User: What is the starting design, and how does it sit on its target?

Reply: It is an 86-residue minibinder against a bacterial antitoxin. All structures and binding effects here are computed, not measured.

Target: MKVETISYVKKNAATLDLSEPILVTQNGVPAYVIESYDQQQERENTIALLKLLTLSEKDKAEGRVFSKDQLLDGLAD

Starting binder: SRKKRLRKIRRKFRRVKRKFERKAGKILAAIDAGALSDDEEEIGLYYIQGIRNGIARMTAALRSGESSPEDLEDFLNDIAGAVNYL

Predicted structure:
């Protein structure tokens, strides 16, 4: 994660390099994080997957488990 | 209207399922061919099973009619996001 001042961001807003997130400091104190739209979407997609995995663990406790062979076969459905 | 909203939900759900089948199918074919490491195979199957269980839950919710359109949309968005991760 890159660290930049709020003054730098104000001066360079149109040309920020967001290949990785920017931690923005204000008076030497962390204040904001700036990330690209794609990075934000990737994080939201990960959260969505984690929600489904949590529910899937509950389904496994109720006996709903698919083997590798069942998953391969089930794609035909 | 509620009917119109449900029709949009069902349409999106079909598209998301097709995307899942395409993405999961590629991973499962790679597993079957032995092209992935043991760790990659394990986590790939775990993700695929998790999403398929979510799809099964969505299918059941649509059939029962007991869930609000808002709840159905929220859950479908989670499925769509998880498929995008895959």
């Amino acid at each position: 994660m890159k660290v930049e001042t709020i003054s730098y961001v104000k001066k360079n807003a149109a040309t920020l390099d967001l290949s990785e997130p920017i931690l923005v400091t204000q008076n030497g104190v962390p204040a904001y994080v700036i990330e690209s739209y794609d990075q934000q979407q990737e994080r939201e997609n990960t959260i969505a997957l984690l929600k489904l995995l949590t529910l899937s663990e509950k389904d496994k406790a109720e006996g709903r488990v698919f083997s590798k062979d069942q998953l391969l076969d089930g794609l035909a459905d | 209207s509620r009917k119109k909203r449900l029709r949009k939900i069902r349409r999106k759900f079909r598209r998301v399922k097709r995307k899942f089948e395409r993405k999961a199918g590629k991973i499962l074919a790679a597993i079957d061919a032995g092209a992935l490491s043991d760790d990659e195979e394990e986590i790939g199957l775990y993700y695929i099973q998790g999403i398929r269980n979510g799809i099964a839950r969505m299918t059941a919710a649509l059939r029962s009619g007991e869930s609000s359109p808002e709840d159905l949309e929220d859950f479908l968005n989670d499925i769509a996001g998880a498929v995008n991760y895959l």

Binder helices 2 and 3 cover the target's Leu49, Leu52, Leu53 and Leu55, while helices 1 and 2 meet its stretch from Val65 to Leu75. Each step is compared with the parent, the best design so far.

User: What does Arg52Gln do in the binder?

Reply: Arg52 rests against target Phe66. Predicted affinity is essentially unchanged, so the parent stays. Gln keeps the contact, which apparently needs no positive charge.

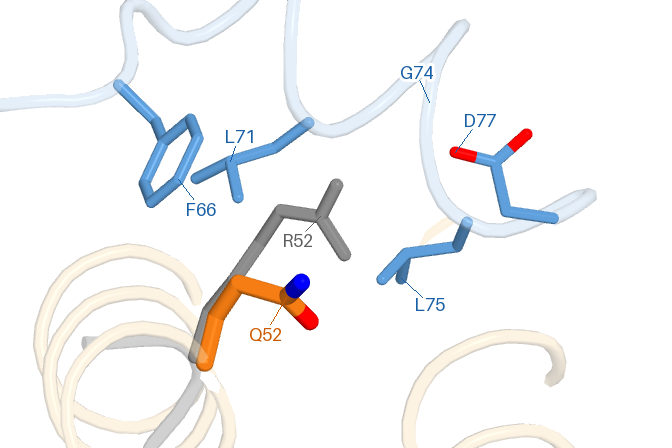
Arg52Gln near target Phe66, with the old side chain gray, the new one orange and target residues blue. Here and below, any dashes link polar atoms that lie close in one sampled model; a bond that most other predictions lack is treated as absent in the text.

User: What about Leu28Gly with Leu45Val?

Reply: Binder Leu28 touches target Leu71, Leu72 and Leu75, and binder Leu45 lies against target Lys68. The pair scores level with the parent. Val still reaches Lys68, but Gly makes no lasting contact, and packing on target Val65 and Phe66 slips. The contacts don't explain why this costs so little.

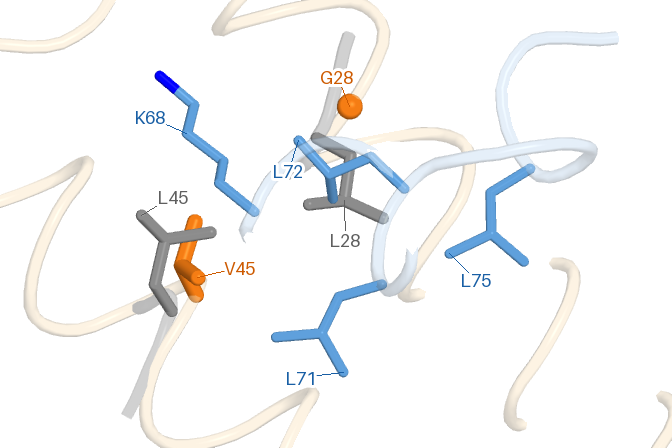
Leu28Gly and Leu45Val beside target Lys68, Leu71, Leu72 and Leu75.

User: And Ile79Leu?

Reply: Binder Ile79 meets target Leu52. The predicted effect is neutral. Leu, equally large and hydrophobic, makes the same contact.

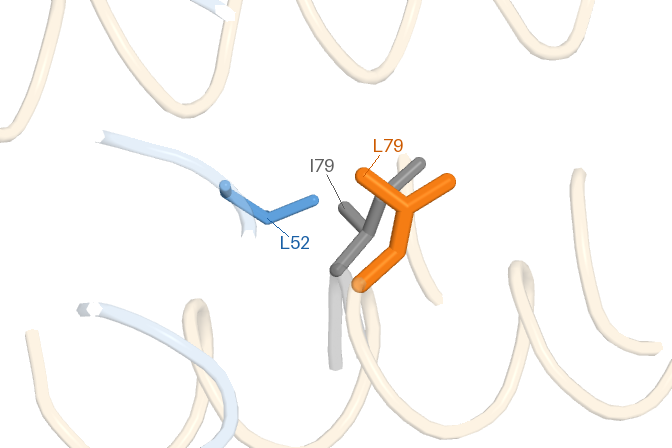
Ile79Leu beside target Leu52.

User: How does Asp32Phe fare?

Reply: Binder Asp32 only grazes target Leu72. The modelled interface is about as good as before. The ring finds no steady partner, and two contacts elsewhere, with target Leu71 and Val65, drop out.

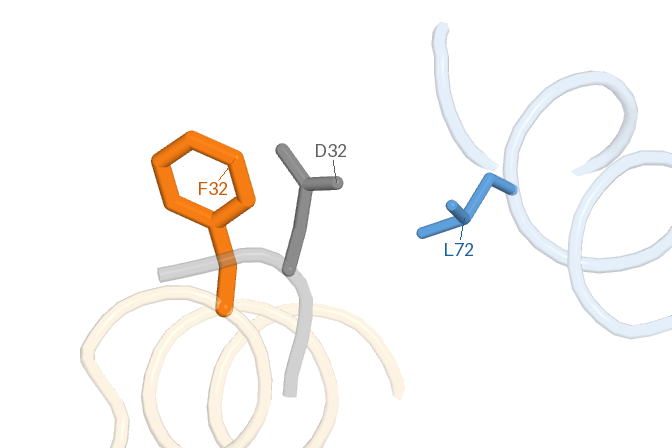
Asp32Phe near target Leu72.

User: What happens with Gln49Asn and Ala82Val?

Reply: Binder Gln49 touches target Val65 and hydrogen-bonds to the Phe66 backbone, while binder Ala82 sits against target Leu49 and Leu52. The variant is predicted to bind far worse. It has no reliable placement on the target. Asn may fall short of the backbone, or branched Val may crowd the leucines.

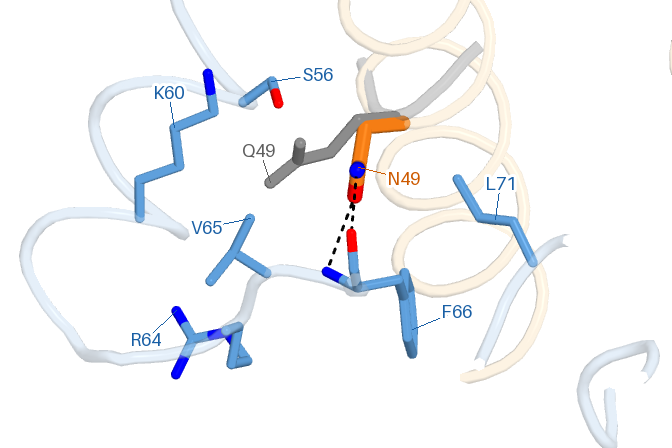
Gln49Asn near target Val65 and Phe66.

User: What does Asp78Thr change?

Reply: Binder Asp78 forms a salt bridge with target Lys51. Predicted affinity holds steady. Thr lies against target Ala48, Lys51 and Leu52, and binder Ile51 also reaches that leucine, so new packing may offset the lost charge pair.

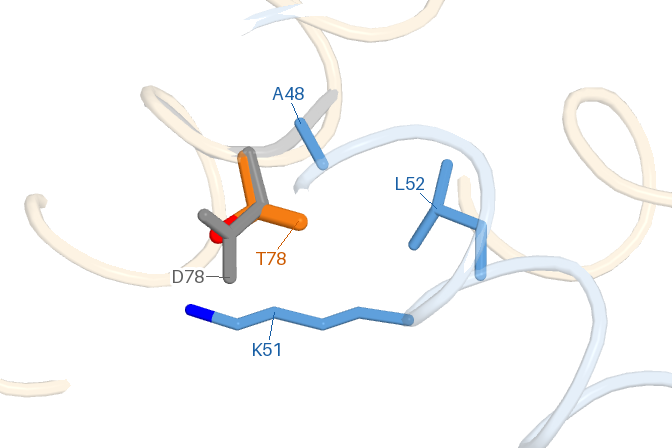
Asp78Thr with target Ala48, Lys51 and Leu52, the old binder laid onto the new pose.

User: And Asp32Asn?

Reply: The parent still has Asp32, at the fringe of target Leu72. The swap scores about the same. Asn brushes that leucine just as lightly, so the charge seems unimportant.

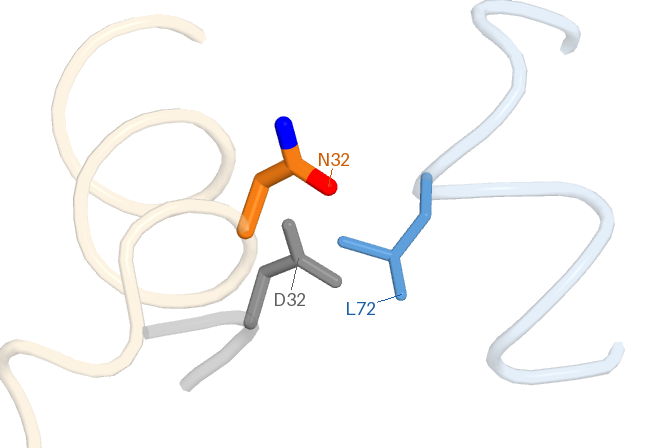
Asp32Asn near target Leu72.

User: What about Tyr47Met with Ala56Met?

Reply: Binder Tyr47 covers target Leu49 and Leu53, and binder Ala56 has no lasting contact. The predicted effect is negligible. Met47 keeps only Leu49, and Met56 skims target Gly74 and Leu75. Helix 1 gains contacts with target Leu72 and Leu75, perhaps balancing losses at Val65, Phe66 and Leu71.

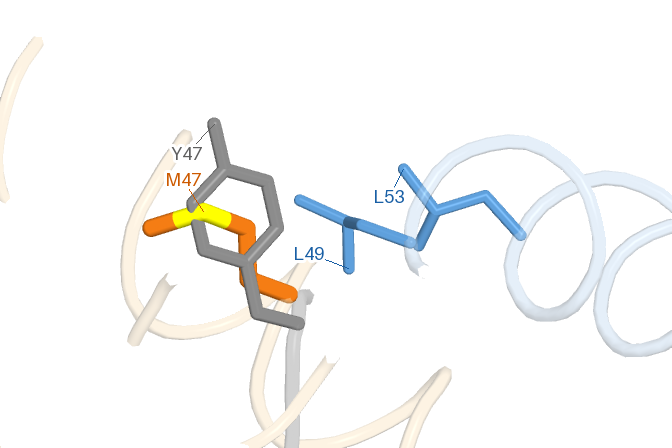
Tyr47Met beside target Leu49 and Leu53.

User: How do Tyr46Phe and Ala82Met do?

Reply: Binder Tyr46 leans on target Leu53 and hydrogen-bonds to Glu57, and binder Ala82 faces target Leu49 and Leu52. The modelled interface deteriorates sharply. No dependable arrangement emerges. Phe lacks the bonding hydroxyl and Met may be too bulky, but their effects can't be separated.

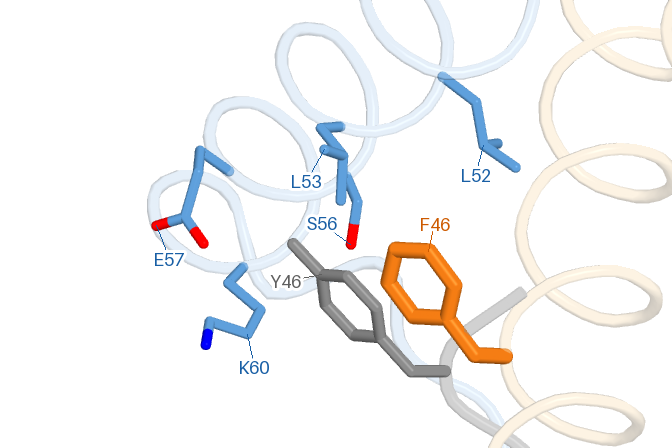
Tyr46Phe near target Leu53 and Glu57.

User: What does Glu21Asp do?

Reply: Binder Glu21 has no steady hold on the target. Predicted affinity hardly moves. Asp makes no contact either and keeps the charge, so probably little changes.

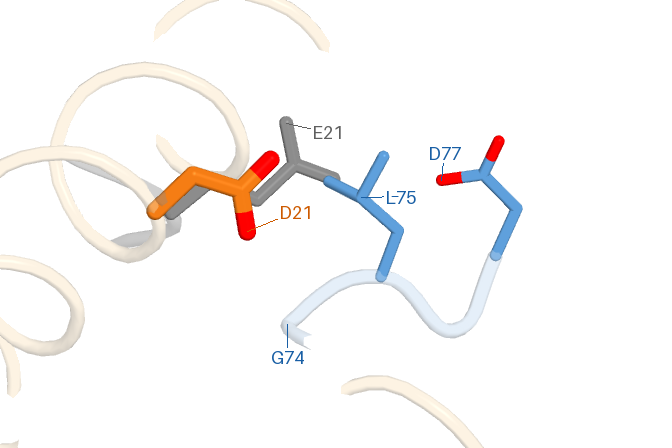
Glu21Asp near target Gly74, Leu75 and Asp77.

User: And Leu45Val with Ala82Lys?

Reply: Binder Leu45 rests on target Lys68, and binder Ala82 on target Leu49 and Leu52. This pair scores far below the parent. Its position on the target is uncertain. Leu45Val is tolerated in the earlier pairing, so suspicion falls on Lys82. All three larger residues at 82 accompany steep drops, suggesting a tight space, though none is tested alone.

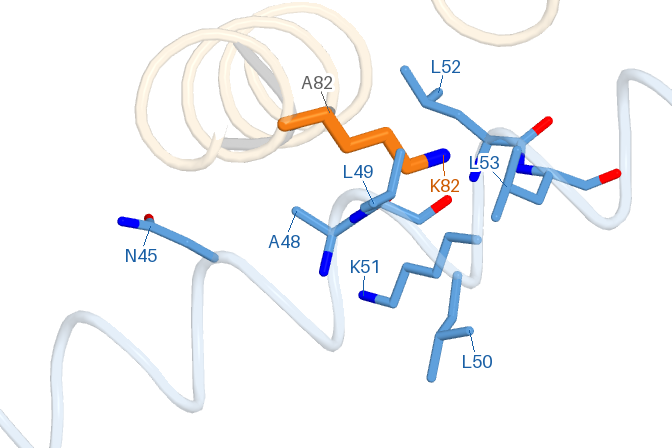
Ala82Lys near target Leu49 and Leu52, the variant laid onto the earlier design's pose.

User: What about Ala56Gln?

Reply: Binder Ala56 makes no regular contact. The variant is predicted to bind about as well as the parent, which remains the starting design. Gln reaches target Phe66, but this seems too peripheral to matter.

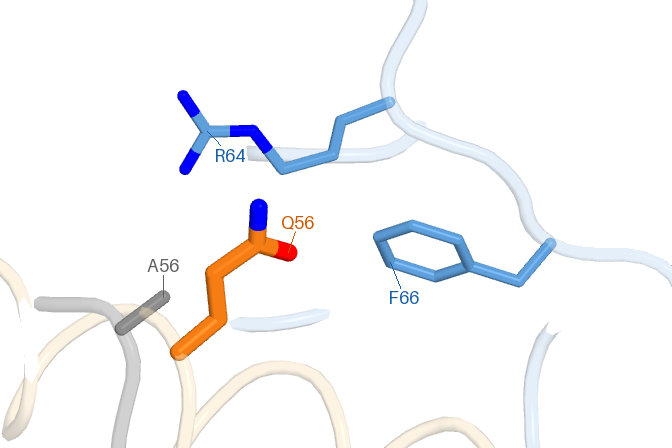
Ala56Gln near target Arg64 and Phe66.

User: What comes of Gly50Ala with Arg52Asn?

Reply: Binder Gly50 lightly touches target Leu52, Leu53 and Ser56, and binder Arg52 lies on target Phe66. The modelled interface improves, and this becomes the parent. Ala50 nestles against target Leu52 and Leu53. Asn52 meets target Leu71, Leu75 and Ala76, hydrogen-bonding to the Ala76 backbone. Binder Phe20 gains target Leu75 and binder Thr59 bonds to the target's Asp77 backbone, though binder Asn53 stops packing against target Ser56.

The added methyl plausibly fills a gap and steadies the helix, while the short amide secures the target's tail. Neither swap can be credited alone.

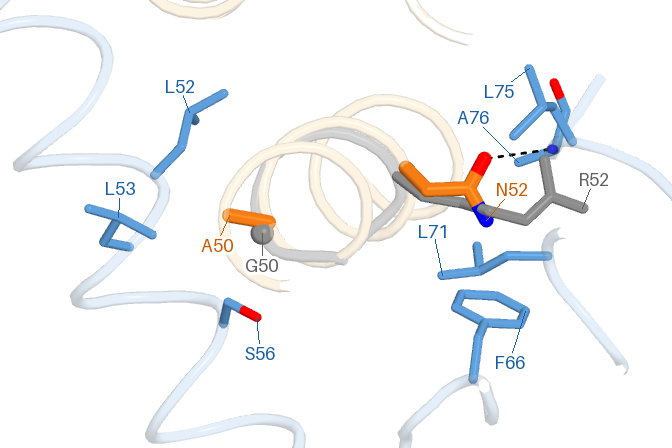
Arg52Asn and Gly50Ala among target Leu52, Leu53, Leu71, Leu75 and Ala76.

User: From there, what do Asn52Met and Asp78Val do?

Reply: Binder Asn52 holds the target's tail at Ala76, and binder Asp78 pairs with target Lys51. Predicted affinity is lower, so neither is kept. Met touches target Phe66 and Leu71, and Val touches target Ala48, Lys51 and Leu52. The salt bridge goes, as do the backbone bonds to target Ala76 and Asp77 and binder Ile79's contact. Added hydrophobic surface may not repay these losses.

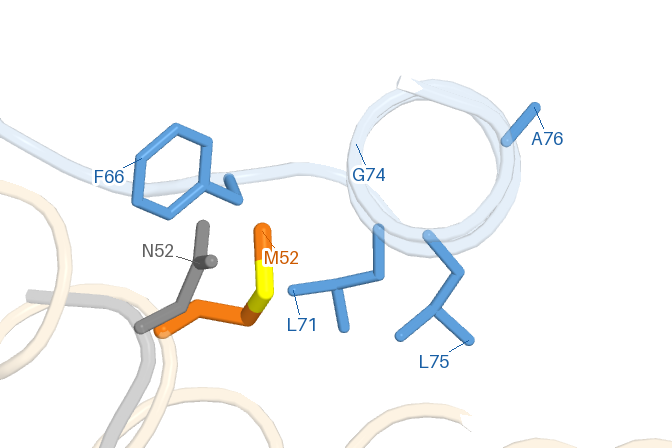
Asn52Met near target Phe66, Leu71 and Ala76.

User: And Ala50Met with Arg57Glu?

Reply: Binder Ala50 fits against target Leu52 and Leu53. Binder Arg57 touches target Leu55 and pairs with Asp59, close to the like-charged Arg64. The predicted effect is strongly negative. The complex can't be placed with confidence. Met may overfill the space, Glu may repel Asp59, or both.

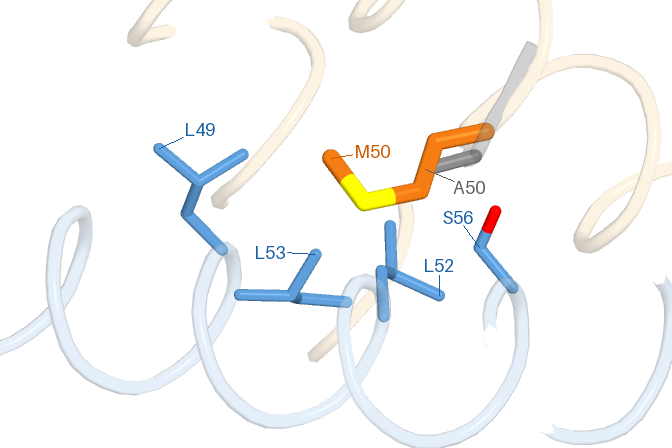
Ala50Met near target Leu52 and Leu53.

User: How does Asp78Phe fare?

Reply: Binder Asp78 still has its salt bridge to target Lys51. The swap scores below the parent and is dropped. Phe lies against target Ala48 and Lys51 without pairing the charge. Since Thr is tolerated, albeit in the earlier parent, this spot may prefer a small polar residue without strictly needing an acid.

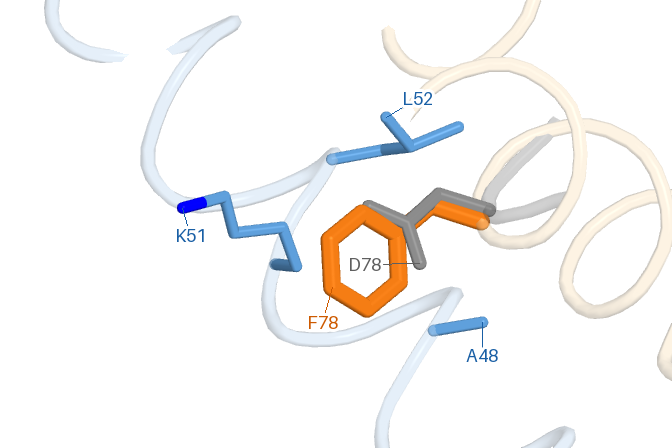
Asp78Phe beside target Ala48 and Lys51.

User: What does Asn53Gln do?

Reply: Binder Asn53 hydrogen-bonds to target Ser56 and touches Phe66. The variant is predicted to bind better and becomes the parent. Gln keeps Phe66 but now bonds to and lies against target Asp59. Its extra methylene probably brings the amide within reach of this charged partner.

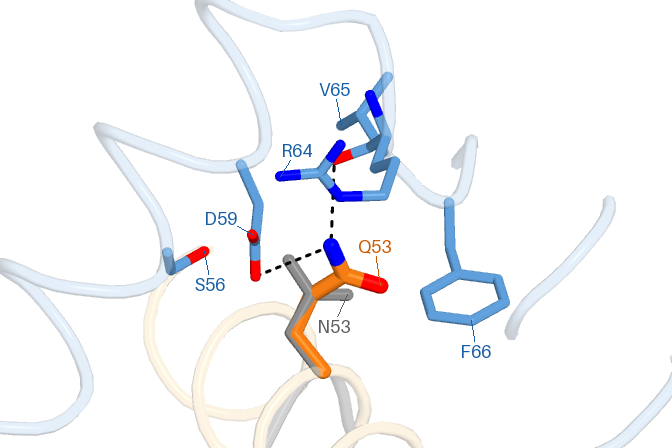
Asn53Gln among target Ser56, Asp59 and Phe66.

User: Which design is best overall?

Reply: The one carrying Gly50Ala, Arg52Asn and Asn53Gln. It scores far above the start, with a confidently predicted interface.

Final binder: SRKKRLRKIRRKFRRVKRKFERKAGKILAAIDAGALSDDEEEIGLYYIQAINQGIARMTAALRSGESSPEDLEDFLNDIAGAVNYL

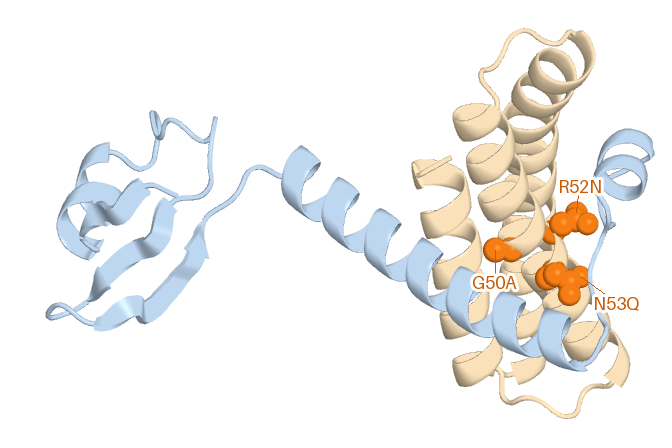
The final complex, with the target pale blue, the binder pale orange and the changed side chains as orange spheres.

User: So what does this target want from a binder?

Reply: The predictions favor a close hydrophobic fit over the target's Leu49, Leu52, Leu53 and Leu55. Binder Tyr46, Tyr47, Phe75, Ile79 and Tyr85 supply it, with small alanines at 50 and 82.

Around that core, they favor polar groups of suitable reach: binder Gln49 and Asn52 for the target backbone at Phe66 and Ala76, Gln53 and Arg57 for target Asp59, and Asp78 for target Lys51. Binder positions 21, 28, 32 and 56 tolerate the swaps tried.

They disfavor Phe at binder position 78. On the weaker evidence of paired swaps, they also argue against residues larger than Ala at 50 or 82, an acid at 57, and giving up the hydrogen bonds from 46, 49 or 52.